Q: A tryptophan on the target, an HTH marR-type domain-containing protein, meets both a phenylalanine and a proline of my 94-residue minibinder. What surrounds it?

Target: MADAEAPLAAIRSLPSWLLGRAAARGRALVADALAAEGMKMWHHVVLSAVRDLAPVAQADLGRSVGLDPKDLVGVLNDLQSAGLVLREPDPRDRRKNAVSLTDEGARLLTRCEKAAREANDELLAPLSPPERDRFMALLIRVSGTEA

Starting binder: MSSFERFLERELEELEEFRDYLLRYVEERGAPPRELEAVLELFAEEAADAVRDADDVPNSDDDQLRAVERAKRRVAEIFADLRREVEEYRRRRQ

A: That is target Trp42, touched by binder Phe4 in helix 1 and Pro58 in a loop. Elsewhere, acidic residues on binder helix 2 pair with target Arg21 and Arg27, and helices 1 and 2 cover target Leu8 and Ile11. All structures here, and all gains, losses and ties, are computed rather than measured. Each mutant is compared with the baseline, the best binder so far.

Q: What is the expected binding outcome of Val39→Thr?

A: Greatly diminished binding is predicted. Val39, in helix 2, rests against target Leu8, and the mutant has no reliable modelled placement. Threonine is similar in shape, so its hydroxyl may be unwelcome in these greasy surroundings.

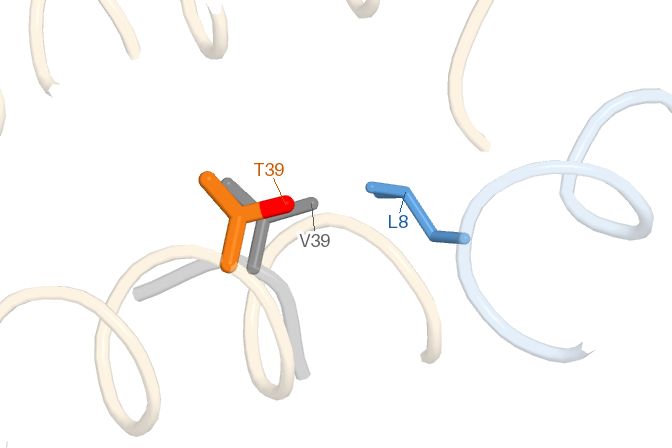
Val39→Thr beside target Leu8, with the old side chain gray, the new one orange and the target blue. The close-ups each come from a single predicted structure, whose polar contacts are dashed; the discussion ignores those that don't recur across predictions.

Q: I only have budget for mutants predicted to improve binding. Does Pro32→Ser + Ser60→Tyr qualify?

A: It qualifies; predicted binding goes up, and this becomes the baseline. Loop position 32 has no lasting target contact either way. Loop position 60 trades a hydrogen bond to target Asp78 for one to Asp71, and its ring lies against Asp71 and Gly74. That extra surface may help, though neither mutation is tested alone.

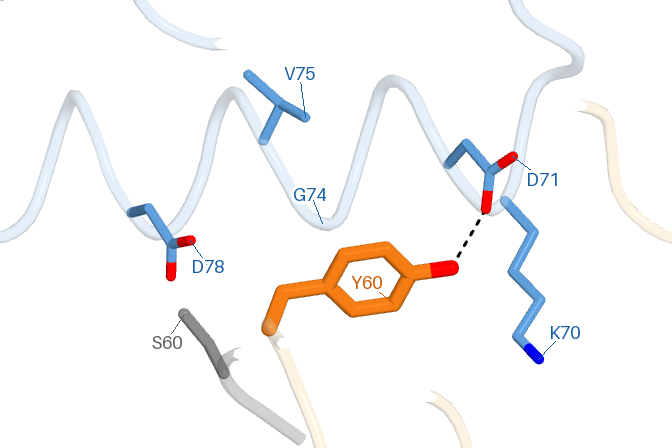
Ser60→Tyr with target Asp71, Gly74 and Asp78.

Q: Is Tyr25→Ala + Asp53→Ala worth synthesizing, going by predicted affinity?

A: No, it is predicted to bind worse. Tyr25 in helix 1 covers target Leu8 and Ile11, whereas alanine only grazes Ile11. In helix 2, position 53 loses its salt bridge to target Arg27. Either loss could matter.

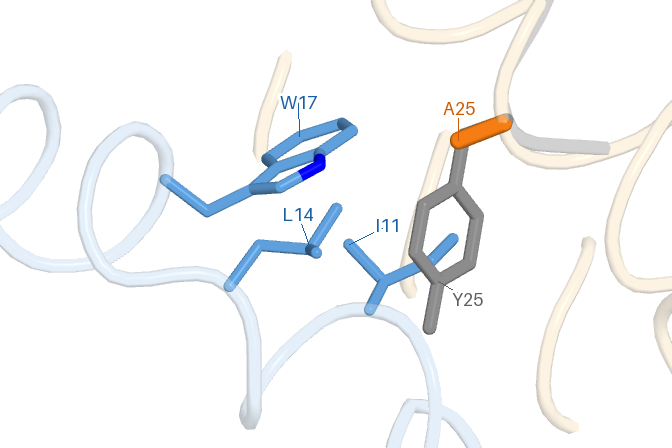
Tyr25→Ala near target Ile11, Leu14 and Trp17, with the old binder overlaid on the new pose.

Q: What's Pro58→Ile expected to do to binding?

A: Likely diminish it. Isoleucine keeps target Trp42 and His43 but exchanges Val75 for Lys40. Binder Val57 and Tyr60 gain contacts, while binder Ser3 loses a backbone hydrogen bond to target Asp68. Proline's rigid ring may hold the loop in a better-fitting shape.

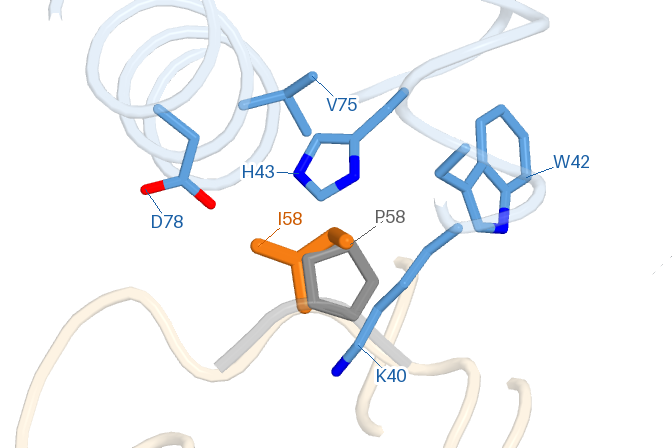
Pro58→Ile with target Lys40, Trp42, His43 and Val75.

Q: Is the binder's Val75→Ala a predicted gain-of-affinity mutation?

A: No, predicted affinity is about the same, and the baseline stays. Neither side chain at this helix 3 position makes steady contact with the target.

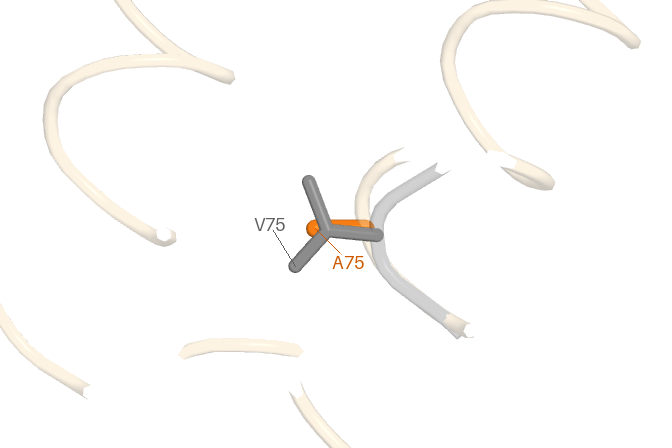
Binder Val75→Ala, with no target residue close enough to draw.

Q: What outcome is expected for Val57→Asp + Pro58→Met?

A: Much weaker binding is predicted, with no dependable bound arrangement. In the baseline loop, Val57 brushes target Lys40 and Trp42, while Pro58 nestles against target Trp42, His43 and Val75. Added charge, lost rigidity or both could be responsible.

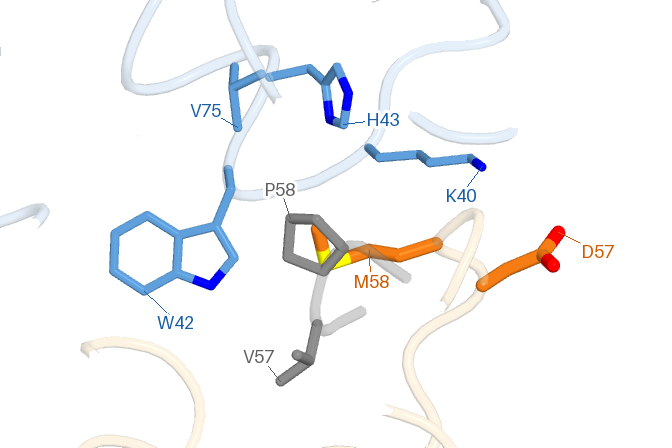
Val57→Asp + Pro58→Met with target Lys40, Trp42, His43 and Val75.

Q: Does Tyr21→Phe + Tyr60→His earn a place in my budget?

A: It doesn't; predicted binding goes down. Position 21 in helix 1 still contacts target Ile11. His60 leaves target Asp71 and Gly74 to hydrogen-bond with Asp78, and binder Ser3 gains a bond to target Gly66. The shift at 60 seems the likelier cause, but it isn't isolated.

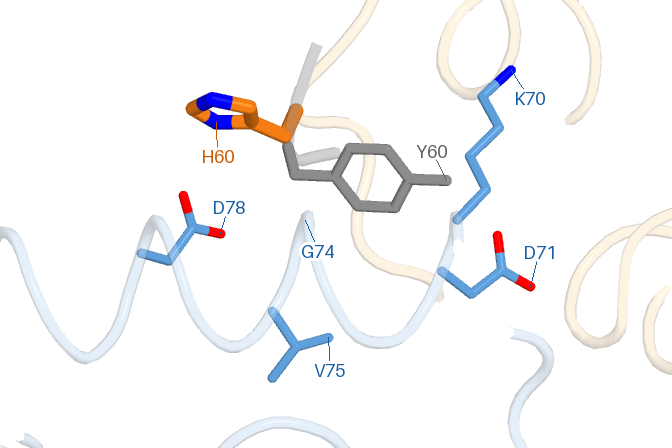
Tyr60→His with target Asp71, Gly74 and Asp78.

Q: Is Phe4→Ile + Val57→Thr worth making?

A: No, it is expected to bind far worse, and no convincing complex emerges. Phe4 sits among target Trp42, Leu67, Asp71 and Val75, a space that smaller, branched isoleucine may fill poorly. Making binder position 57 polar could also contribute.

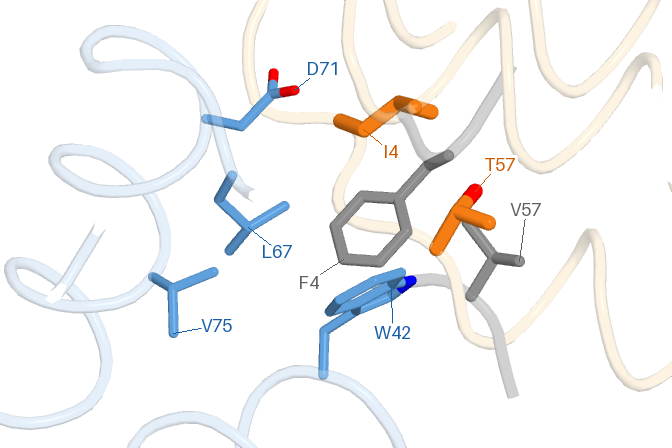
Phe4→Ile + Val57→Thr with target Trp42, Leu67, Asp71 and Val75.

Q: What's Glu35→Asp + Asp53→Glu expected to do?

A: Likely nothing, so neither is kept. Both helix 2 positions remain acidic. Position 35 goes from packing against target Pro7 to skimming Pro7 and Leu8, while Glu53 preserves the salt bridge to target Arg27, which seems to tolerate either length.

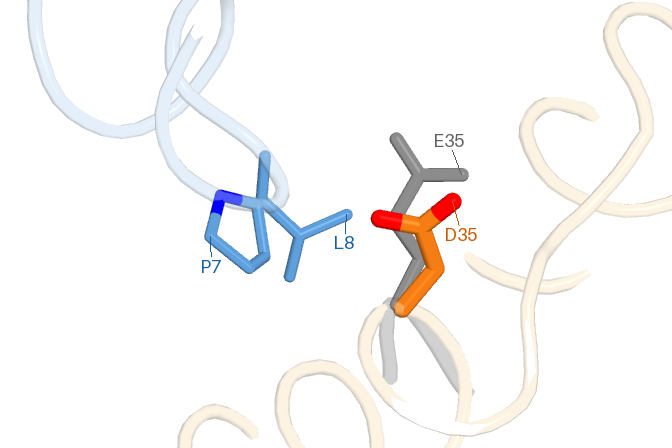
Glu35→Asp beside target Pro7 and Leu8.

Q: Does Phe4→Met + Tyr60→Thr gain predicted affinity?

A: No, modelled affinity falls sharply. Met4 loses target Val75 while retaining its other partners, and Thr60 keeps target Gly74 but loses Asp71. New contacts from binder Arg34 and Glu45 apparently cannot offset the removal of both aromatic rings.

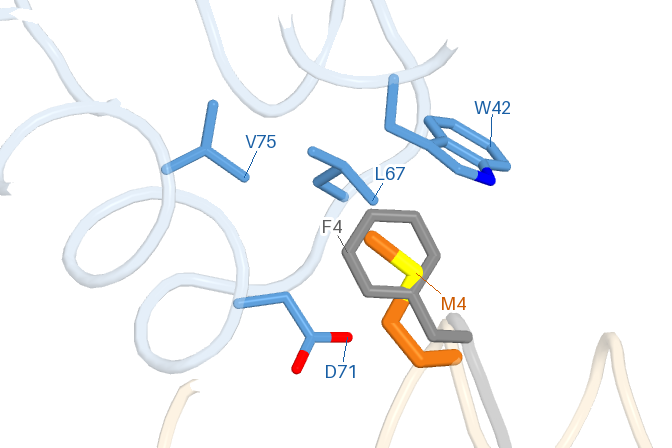
Phe4→Met with target Trp42, Leu67, Asp71 and Val75.

Q: What should I expect from Phe18→Tyr + Glu45→Asp?

A: The prediction is diminished binding. Position 18 in helix 1 loses its faint contact with target Trp17, while Asp45 in helix 2 still pairs with target Arg21. These small contact changes don't readily explain the decline.

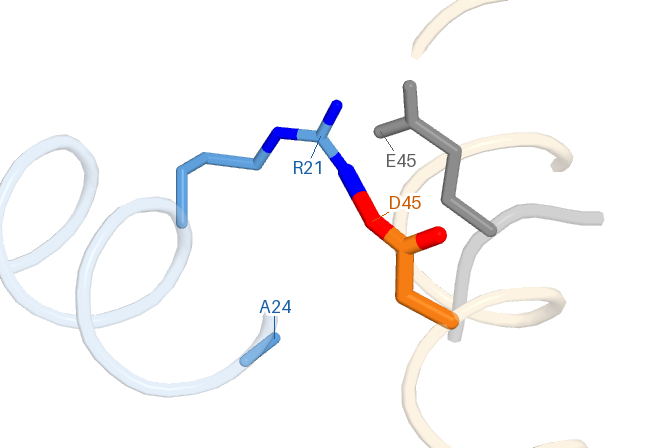
Glu45→Asp with target Arg21 and Ala24.

Q: Does Phe18→Tyr + Leu22→His qualify for my budget?

A: It doesn't; computed binding drops steeply. Tyr18 still grazes target Trp17, and position 22, also in helix 1, shifts its light touch from target Ile11 to Trp17. Despite new contacts near the helix's start, binder Phe4 loses target Val75 and its bond to Asp71, and binder Tyr21 loses target Ile11. The added polarity may reseat the helix.

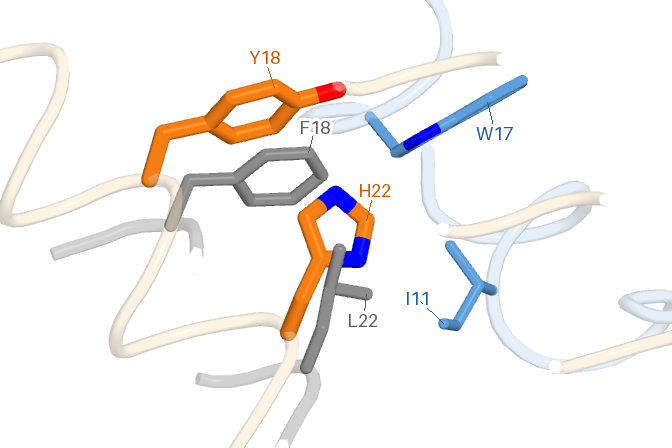
Phe18→Tyr + Leu22→His with target Ile11 and Trp17.

Q: Would Tyr21→Glu + Pro58→Ser be worth synthesizing?

A: No, its predicted binding is weaker. Glu21 gives up target Ile11, and Ser58 loses target Trp42, only brushing His43, Val75 and Asp78. Both replace a ring with a more polar side chain, plausibly sacrificing hydrophobic packing.

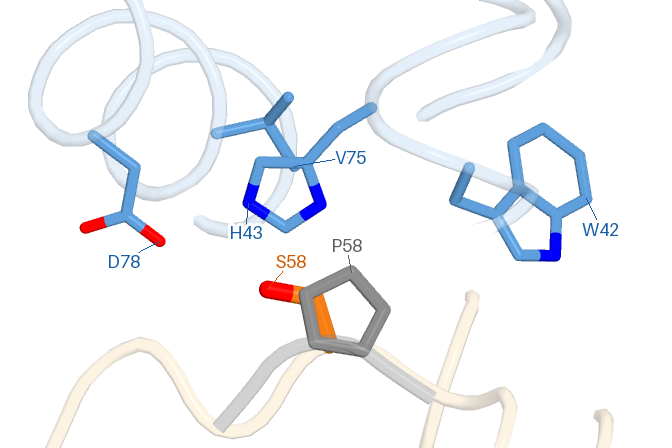
Pro58→Ser with target Trp42, His43, Val75 and Asp78.

Q: What's Arg6→Met + Gln64→Ala predicted to do to binding?

A: Likely enhance it, and both join the baseline. Position 6 in helix 1 has no stable target contact before or after, and position 64 in helix 3 merely loses a glancing touch on target Asp71. The contacts leave this gain unexplained.

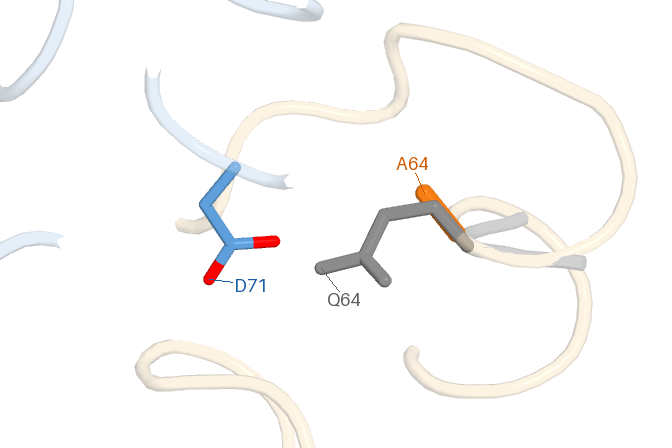
Gln64→Ala near target Asp71.

Q: Is Val57→Leu expected to be a gain-of-affinity mutation?

A: Yes, predicted affinity improves, making this the baseline. A marginal contact with target Lys40 becomes a hydrogen bond from the binder's backbone. Leucine branches farther from the main chain than valine does, which may let the loop settle into that bond.

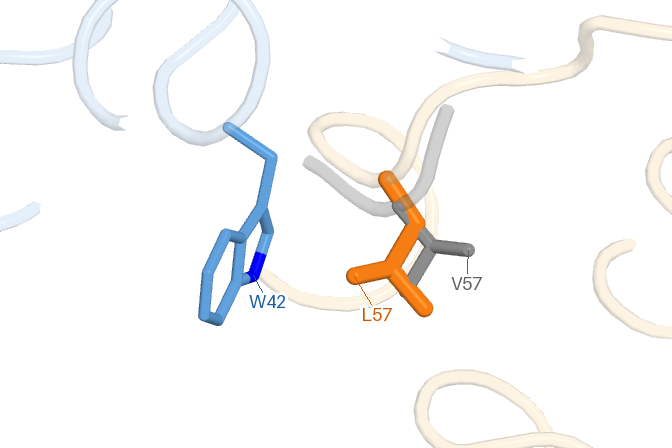
Val57→Leu beside target Trp42.

Q: What is the expected outcome of Ala38→Met + Pro58→Trp?

A: A large computed loss of binding, with no trustworthy docked position. Ala38 in helix 2 lies against target Leu8, and Pro58 against target Trp42, His43 and Val75. Either bulky replacement could crowd a close fit.

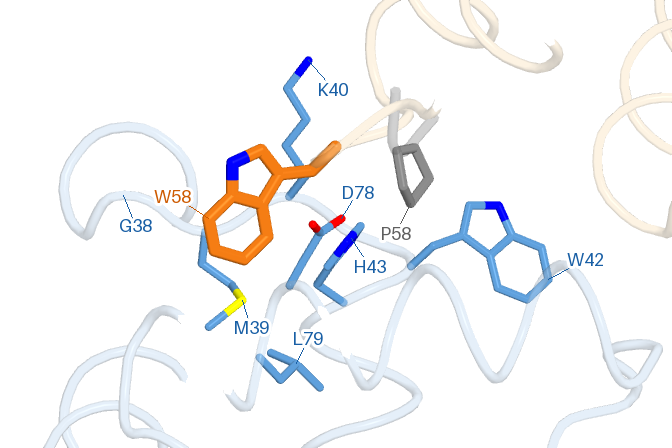
Pro58→Trp with target Lys40, Trp42, His43 and Asp78.

Q: Does Glu45→Asp alone make my budget?

A: It doesn't; predicted binding is flat, although the salt bridge to target Arg21 fades to a slight touch. Binder Glu46 and Asp49 may suffice for that arginine. This points toward Phe18→Tyr as the liability in their earlier pairing, though the baseline has since changed.

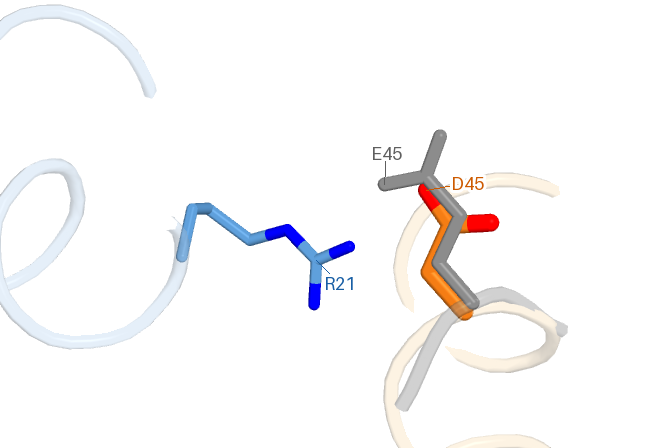
Glu45→Asp beside target Arg21.

Q: Is Val39→Ala worth making if my goal is higher predicted affinity?

A: Probably not; predicted binding looks unchanged. Alanine scarcely reaches target Leu8, and binder Phe18 and Glu46 stop packing against target Trp17. Since shrinking is tolerated here, threonine's earlier penalty more plausibly reflects its polarity.

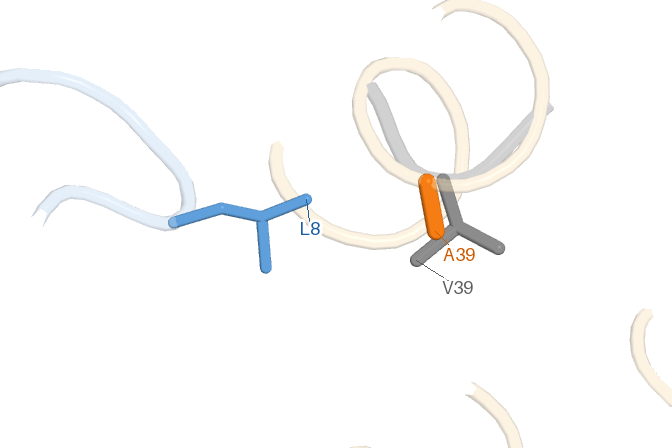
Val39→Ala beside target Leu8.

Q: Which design comes out best overall?

A: The one carrying Arg6→Met + Pro32→Ser + Val57→Leu + Ser60→Tyr + Gln64→Ala. It is predicted to bind far better than the start, with a confidently modelled interface.

Final binder: MSSFEMFLERELEELEEFRDYLLRYVEERGASPRELEAVLELFAEEAADAVRDADDLPNYDDDALRAVERAKRRVAEIFADLRREVEEYRRRRQ

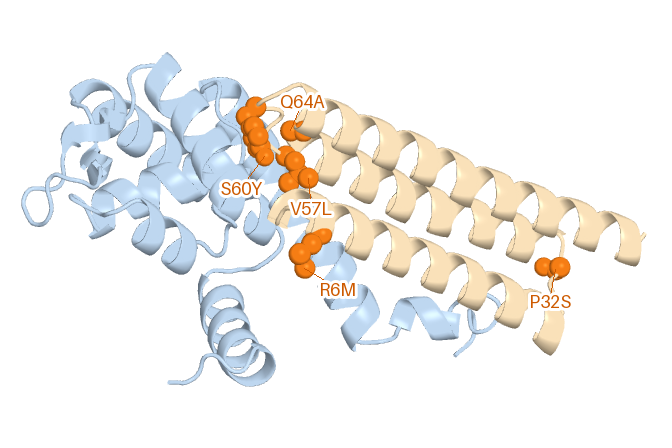
The final complex, with the target pale blue, the binder pale orange and side chains that differ from the start as orange spheres.

Q: So what does this target want from a binder?

A: Around target Trp42, Asp71 and Val75, the predictions favor rings on the binder: aromatic Phe4, rigid Pro58 and hydrogen-bonding Tyr60, though only Pro58 is tested alone. They also favor leucine at binder position 57, its backbone bonded to target Lys40.

Over target Leu8, Ile11 and Trp17, they favor a largely hydrophobic binder face of Phe18, Tyr21, Tyr25 and Leu42, with small nonpolar residues at 38 and 39. Binder acids at 45, 46, 49 and 53 meet target Arg21 and Arg27, and length appears flexible at 45 and 53.

The predictions disfavor replacing binder Pro58 or putting threonine at 39. Less certainly, since those mutations come in pairs, they also disfavor removing the interface's aromatic rings or adding polarity at binder positions 18 and 22.